Our target is Cofilin-1B from Dictyostelium discoideum: MSSGIALAPNCVSTFNDLKLGRKYGGIIYRISDDSKEIIVDSTLPAGCSFDEFTKCLPENECRYVVLDYQYKEEGAQKSKICFVAWCPDTANIKKKMMATSSKDSLRKACVGIQVEIQGTDASEVKDSCFYEKCTKI

Our starting antibody Fv, with VH and VL each numbered sequentially: VH: QVQLVQSGAEVKKPGASVKVSCKASGYSILLAFVHWVRQAPGQGLEWMGYIVPILDEAKYNEKFRGKATMTSDTSASTAYMELSSLRSDDTAVYYCARESVLKDHLDYWGQGTTVTVSS VL: DIVMTQSPSTLSASVGDRVTITCKASQDIIDKLAWYQQKPGKAPKLLISDADTLQSGVPSRFSGSGSGTEFTLTISSLQPDDFATYFCQQGEDFPWTFGQGTKLEIK

A model of the two together, with the target as the first chain:
């Protein structure tokens, strides 16, 4: 265990609903207020736009996101499951360090993540950042 | 600007201990992880673990469990690594290095501290 | 532990040559690979992060590529300052591990 912060019981089942069930287009996770668990904060509907995803990123709080990223490459519609670690520069310092140290426990439990995006400001979570990472692999 | 300055070389006898310091400047030690990496003579690099100064938490490579103790003094902007029960095969250069928030690499390194354990 | 295997262990080359160093991971590390340069008596210096992202201040003749389990570092036109030992490092899983190193020597 990386930080002593556990996964809430539904973290993995909600991920599998996205990956296997195609129930969601994205899942927002956060560390609970008591700092004991990573919890599901909210979900994004299947087919959600990129703008809908970015609106869920708080300016001064950390989140993890699993995003079913949709894109076109050489005329073909494609998708990849991206893990996003959002720790904005304006977030509380201790919470940023907790989020950074706890990242792997969630990401590794979500089997099938193809791309990781790390964001500390809006320029690092632009559509182009996802496209570049997704088209390299 | 970002700088990690380590304490000087040490010569120790088997069974002794040594505490290496790593002073950070040019950034807040609270905003980063401090990792320790060793390099035995003529050898490659070996990751030992890290300290998260603001959380006062350390994570160790299992190989060094019980050998290394990683601590920090945030008011002094300094990380420490203590090696106990020294043996001749603990002879190496020991580096501290910084990992920034969400990174998975070491962007700045200290100059290294040579620890020599003579029989 | 994830084993990182570099090849070759030693590479002899002349100024102006194009050189390629490879790094293989024992399991999928996506793009979580860094390259370091180390000169004798000095600390390692980060060159490339995330397989292909060049660090600020690193000459553009250095480039990285790869994903999954196979990665390369390329120096397009070797300069005298580039003779050193190069290490890859995976950041996918703890313990972090380094390749055994590639010593790049003057031919």
């Amino acid at each position: 265990m990386s930080s002593g912060i556990a996964l809430a019981p539904n973290c993995v089942s909600t991920f599998n609903d996205l990956k296997l069930g195609r129930k969601y287009g994205g899942i927002i996770y956060r560390i609970s207020d008591d700092s004991k668990e990573i919890i599901v904060d909210s979900t994004l509907p299947a087919g959600c736009s990129f703008d809908e995803f970015t609106k869920c990123l708080p300016e001064n709080e950390c989140r993890y996101v699993v995003l079913d990223y949709q894109y076109k490459e050489e005329g073909a519609q494609k998708s990849k499951i991206c893990f996003v670690a959002w720790c904005p520069d304006t977030a509380n310092i201790k919470k940023k360090m907790m989020a950074t140290s706890s990242k792997d426990s969630l990401r590794k439990a979500c089997v099938g993540i193809q791309v990781e995006i790390q964001g500390t400001d809006a320029s690092e979570v632009k559509d182009s950042c996802f496209y570049e990472k997704c088209t390299k692999i | 600007q970002v700088q990690l300055v380590q304490s000087g070389a040490e010569v120790k006898k088997p069974g002794a201990s040594v505490k290496v310091s790593c002073k950070a400047s040019g950034y807040s030690i609270l905003l980063a992880f401090v990792h320790w990496v060793r390099q035995a003579p003529g050898q490659g690099l070996e990751w030992m673990g890290y300290i998260v100064p603001i959380l006062d938490e350390a994570k160790y490579n299992e190989k060094f469990r019980g050998k290394a103790t990683m601590t920090s003094d945030t008011s002094a902007s300094t990380a420490y690594m203590e090696l106990s029960s020294l043996r001749s095969d603990d002879t190496a250069v020991y580096y501290c290095a910084r990992e920034s928030v969400l990174k998975d690499h070491l962007d700045y390194w200290g100059q290294g501290t040579t620890v020599t354990v003579s029989s | 532990d994830i084993v990182m295997t570099q090849s070759p262990s030693t590479l002899s080359a002349s100024v102006g040559d194009r050189v390629t160093i490879t790094c293989k991971a024992s399991q999928d590390i996506i793009d979580k690979l860094a390259w370091y340069q180390q000169k004798p008596g000095k600390a390692p210096k980060l060159l490339i992060s995330d397989a292909d992202t060049l660090q600020s201040g690193v000459p553009s003749r250095f480039s990285g590529s790869g994903s999954g389990t196979e990665f390369t570092l390329t120096i397009s036109s070797l300069q005298p300052d580039d003779f050193a030992t190069y290490f890859c490092q995976q950041g996918e899983d703890f313990p972090w591990t380094f390749g055994q190193g590639t010593k790049l020597e003057i031919k």

Nothing here has been measured; every structure and outcome is a computed prediction.

## Mutant 1: VH L102M

Judged against the starting design, our reference, VH L102M confers diminished predicted binding. In CDR-H3, Leu102 nestles against target Ala85, Cys87, Thr100 and Gln118. Methionine keeps these neighbors and adds target Ala99, but VH Val52 and VL Lys32 lose some packing. Perhaps the branched leucine fits better than a longer, flexible chain.

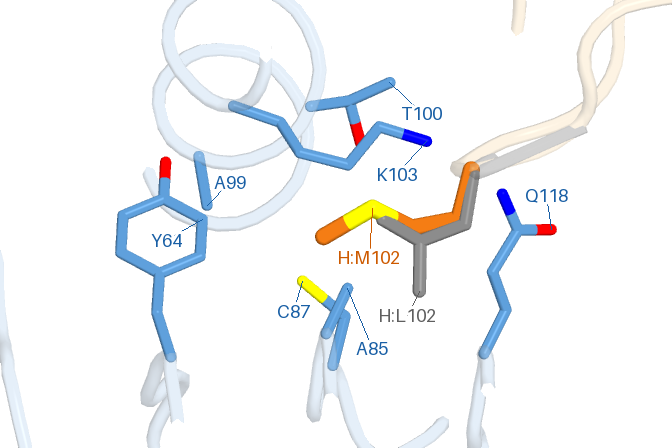
VH L102M, with the old side chain gray, the new one orange, and target residues including Ala85, Cys87 and Gln118 blue. Dashes in these pictures mark polar contacts in a single prediction; the description keeps to bonds found in a majority of the models.

## Mutant 2: VL K32E

If we engineer in VL K32E, the target is expected to find an essentially unchanged partner. This CDR-L1 lysine forms a salt bridge with target Glu116 but sits near the target's positive Lys103 and Arg107. Glutamate instead faces the like charge of Glu116 and hydrogen-bonds to target Gln118. The gains and losses may cancel, and we keep lysine.

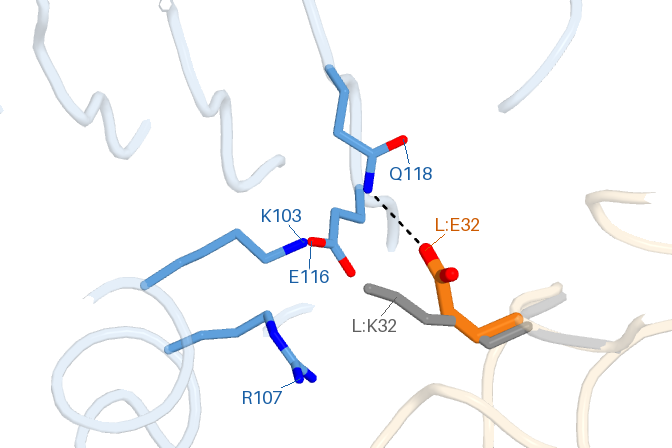
VL K32E with target Lys103, Arg107, Glu116 and Gln118.

## Mutant 3: VH I54F and L102Y

Once VH I54F and L102Y are introduced, the modelled interaction weakens. In CDR-H2, Phe54 meets the same target residues as isoleucine: Ile93, Lys94 and Met97. VH Tyr102 keeps leucine's contacts and reaches target Ala99 and Lys103, while VH Phe33 and Val52 lose Met97. The larger rings may displace their neighbors, though we cannot separate their effects.

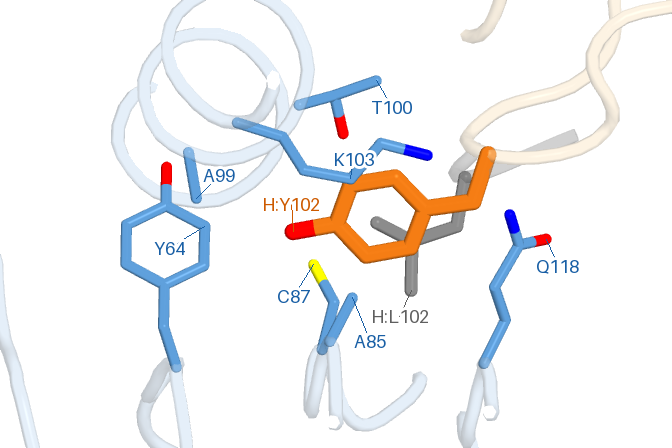
VH L102Y with target Ala85, Cys87, Ala99, Thr100, Lys103 and Gln118.

## Mutant 4: VH V52I and V101I

Taken as a pair, VH V52I and V101I appear binding-neutral in the prediction. Both positions, in CDR-H2 and CDR-H3, still touch target Met97, and Ile101 also reaches target Lys96. There seems to be room for the extra carbons but little reward, so the reference stands.

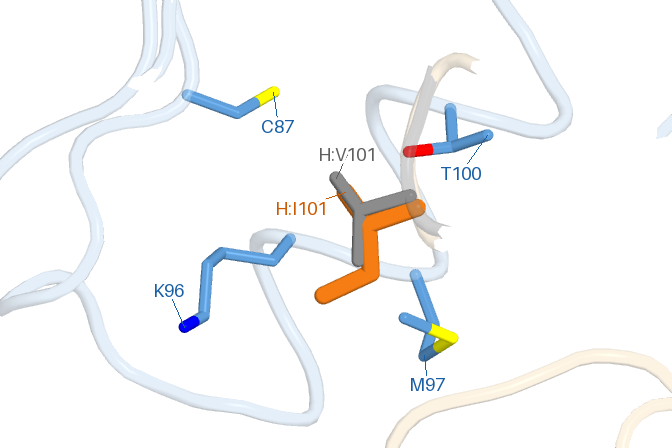
VH V101I with target Cys87, Lys96, Met97 and Thr100.

## Mutant 5: VH L102Q

Against the reference, VH L102Q confers diminished computed binding. The backbone hydrogen bond to target Gln118 survives, but the side chain leaves target Ala85, Cys87 and Thr100 for Thr120. A polar amide is probably a poor match for the largely nonpolar spot that leucine fills.

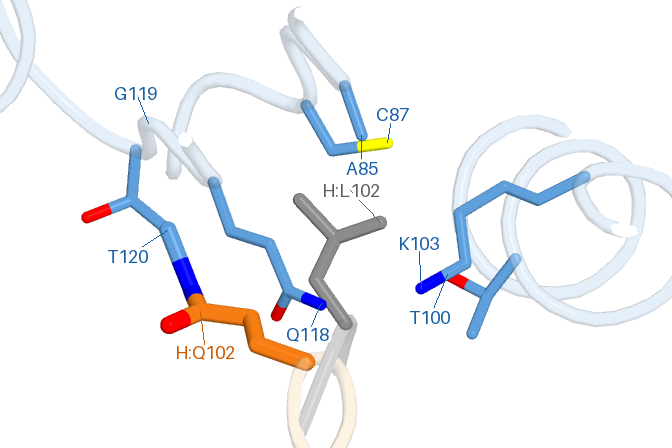
VH L102Q with target Ala85, Cys87, Thr100, Gln118 and Thr120.

## Mutant 6: VH L55I

If VH L55I is built in, the target is predicted to find a looser partner. In CDR-H2, Leu55 lies across Lys94, Met97 and Met98 of a target helix, and isoleucine loses Met97. The two side chains are the same size, so the position of the branch seems to matter.

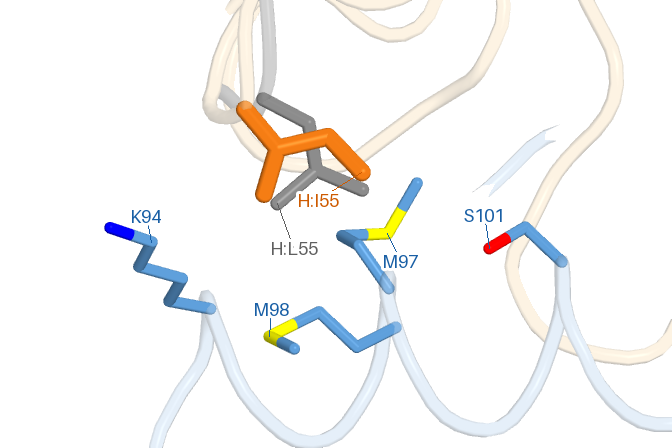
VH L55I with target Lys94, Met97, Met98 and Ser101.

## Mutant 7: VH L55H and K103Y

Once VH L55H and K103Y go in, the predicted interaction weakens sharply. In the reference, VH Leu55 covers two target methionines, while VH Lys103 in CDR-H3 only grazes target Gln118. The mutant cannot be placed reliably on the target, so its contacts explain nothing. Putting polar histidine on a hydrophobic patch is a plausible cause, but the tyrosine could also be responsible.

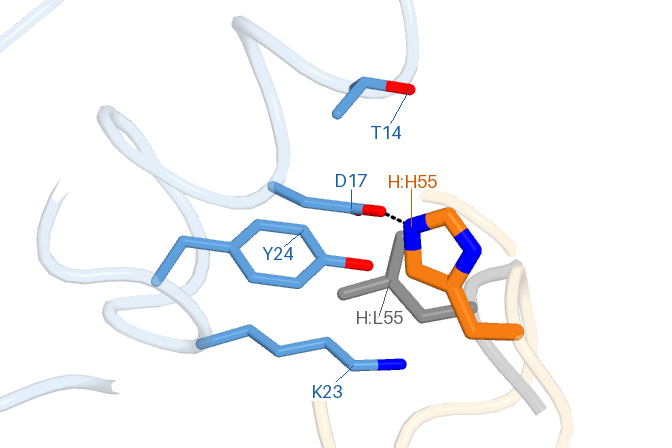
VH L55H, with the old binder laid onto the new pose, and target Thr14, Asp17, Lys23 and Tyr24.

## Mutant 8: VL E92L

Taken on its own, VL E92L appears to favor binding in the model. This CDR-L3 glutamate forms salt bridges with target Arg107 and Lys108. Leucine gives up both, lies against Arg107 and hydrogen-bonds to it through the backbone. Meanwhile VH Asp104 gains a salt bridge to that arginine, and VH Leu102 a backbone hydrogen bond to target Lys103. The arginine may be better served by a nonpolar neighbor and a different acid. This becomes our reference.

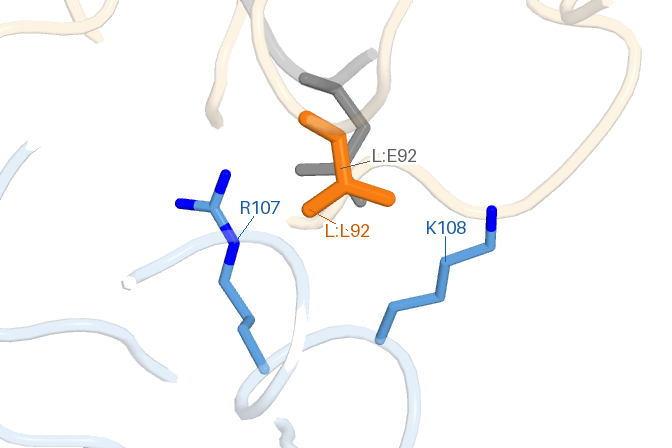
VL E92L with target Arg107 and Lys108.

## Mutant 9: VL K32Y

Judged against the new reference, VL K32Y confers greatly diminished predicted binding. Tyrosine trades the salt bridge to target Glu116 for hydrogen bonds and packing with both Glu116 and Arg107. Elsewhere, VH Val52 and Leu55 lose target Met97, and VH Leu102 loses its hydrogen bond to target Gln118. Since glutamate is tolerated here in the starting design, a bulky ring shifting the interface is a likelier cause than the lost charge.

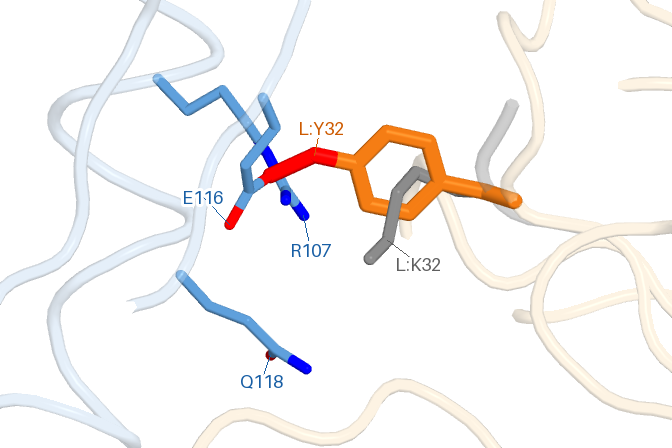
VL K32Y with target Arg107, Glu116 and Gln118.

## Mutant 10: VH V101I

If we introduce VH V101I alone, the target is expected to find much the same partner. Isoleucine again keeps target Met97 and adds Lys96, while VH Leu102 loses its packing against target Thr100. It looks like an even exchange, and valine stays.

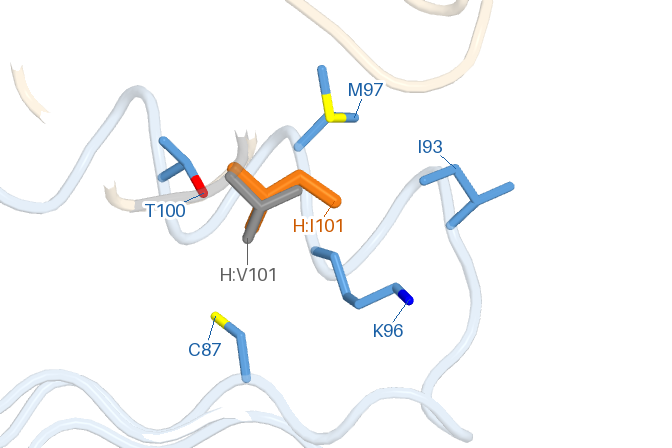
VH V101I with target Cys87, Ile93, Lys96, Met97 and Thr100.

## Mutant 11: VH E99S and VL D31K

Once VH E99S and VL D31K are introduced, the computed interaction strengthens slightly. In CDR-H3, Glu99 only brushes target Thr100, and serine makes no lasting contact. In CDR-L1, Asp31 has a salt bridge to target Lys133, whereas lysine merely skims target Lys136. These contacts do not explain a gain, and the pair alone cannot tell us its source. We carry both forward.

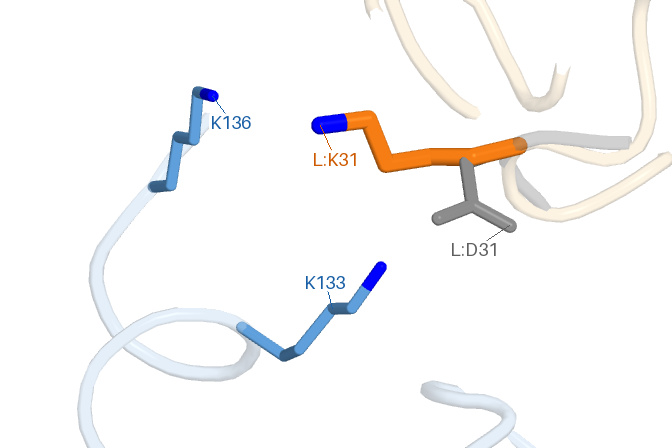
VL D31K with target Lys133 and Lys136.

## Mutant 12: VL K31D

Taken on its own, the reversion VL K31D is predicted to favor binding. The salt bridge to target Lys133 returns, as does the hydrogen bond from VH Asp104 to target Gln118. An acid seems to suit this lysine-bearing corner, and we have a new reference.

Notice that it differs from mutant 8 only by VH E99S, so that mutation earns the credit for the gain since then. Its effect is presumably indirect, perhaps through the shape or charge of CDR-H3.

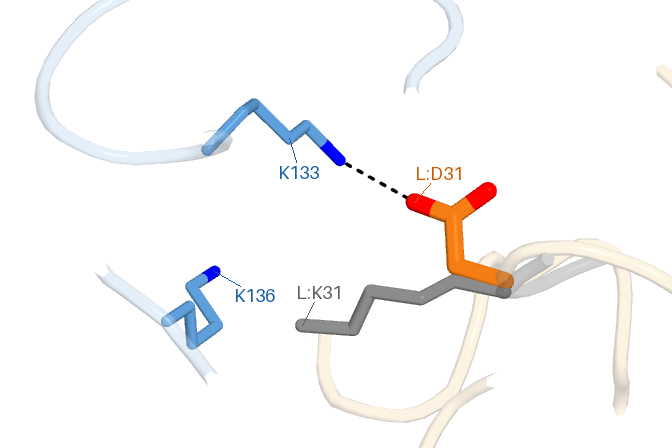
VL K31D with target Lys133 and Lys136.

## Mutant 13: VH D104N

Compared with that reference, VH D104N confers diminished modelled binding. This CDR-H3 aspartate forms salt bridges with target Lys103 and Arg107. Asparagine keeps the hydrogen bond to target Gln118 but loses both bridges, which apparently outweighs any relief from the like charge of target Glu116.

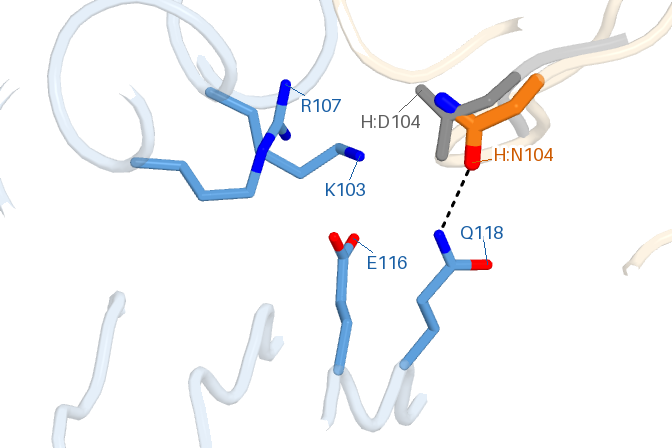
VH D104N with target Lys103, Arg107, Glu116 and Gln118.

## Mutant 14: VL D93W

If VL D93W is engineered in, the target is predicted to find a roughly unchanged partner. In CDR-L3, Asp93 forms a salt bridge with target Lys108 but lies near the target's own Asp104. Tryptophan still rests against Lys108, and losing an attraction along with a repulsion may balance out. We keep aspartate.

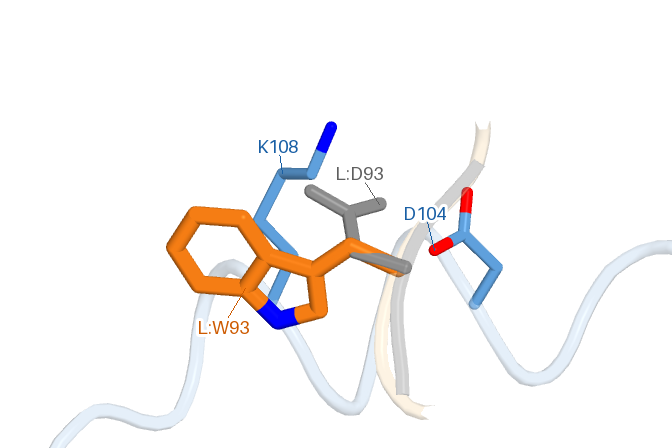
VL D93W with target Asp104 and Lys108.

## Mutant 15: VH K103H

Once VH K103H is introduced, the computed interaction persists essentially unaltered. Lysine has only a glancing contact with target Gln118, and histidine is similarly marginal against target Thr100 and Gln118. Neither seems to contribute much, and the reference stands.

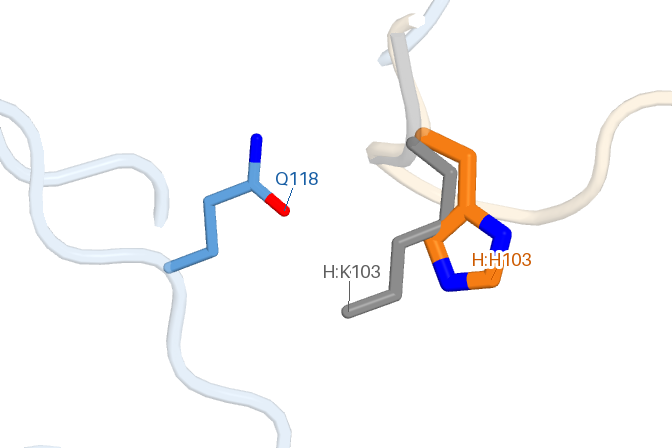
VH K103H with target Gln118.

## What this target wants

Our best design is mutant 12, carrying VH E99S and VL E92L. It has a confidently modelled interface and is predicted to bind far better than the start: VH: QVQLVQSGAEVKKPGASVKVSCKASGYSILLAFVHWVRQAPGQGLEWMGYIVPILDEAKYNEKFRGKATMTSDTSASTAYMELSSLRSDDTAVYYCARSSVLKDHLDYWGQGTTVTVSS VL: DIVMTQSPSTLSASVGDRVTITCKASQDIIDKLAWYQQKPGKAPKLLISDADTLQSGVPSRFSGSGSGTEFTLTISSLQPDDFATYFCQQGLDFPWTFGQGTKLEIK

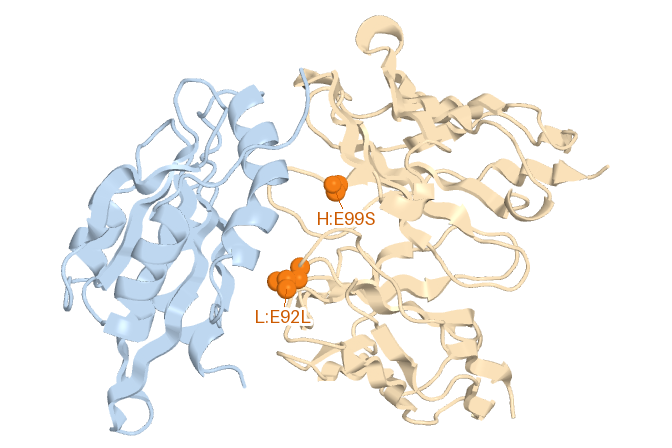
The final complex, target pale blue and binder pale orange, with the VH E99S and VL E92L side chains as orange spheres.

The predictions favor closely fitting hydrophobic side chains over target Ile93, Met97 and Met98, supplied by VH Leu31, Phe33, Val52, Ile54, Leu55 and Val101, with VH Leu102 against target Ala85 and Cys87. Leucine fares best of everything tried at VH 55 and 102.

On the charged surface, they favor acids at VH 104, facing target Lys103 and Arg107, and at VL 31, facing target Lys133. Yet a salt bridge is not always the best choice: leucine beats glutamate at VL 92. At VH 99, which hardly meets the target, serine is preferred to glutamate.

They argue against reshaping those two VH leucines or making them polar, neutralizing VH Asp104, reversing the charge at VL 31, or putting tyrosine at VL 32. A larger side chain can gain contacts locally and still lower predicted binding, so check what it costs the rest of the interface, especially around target Met97.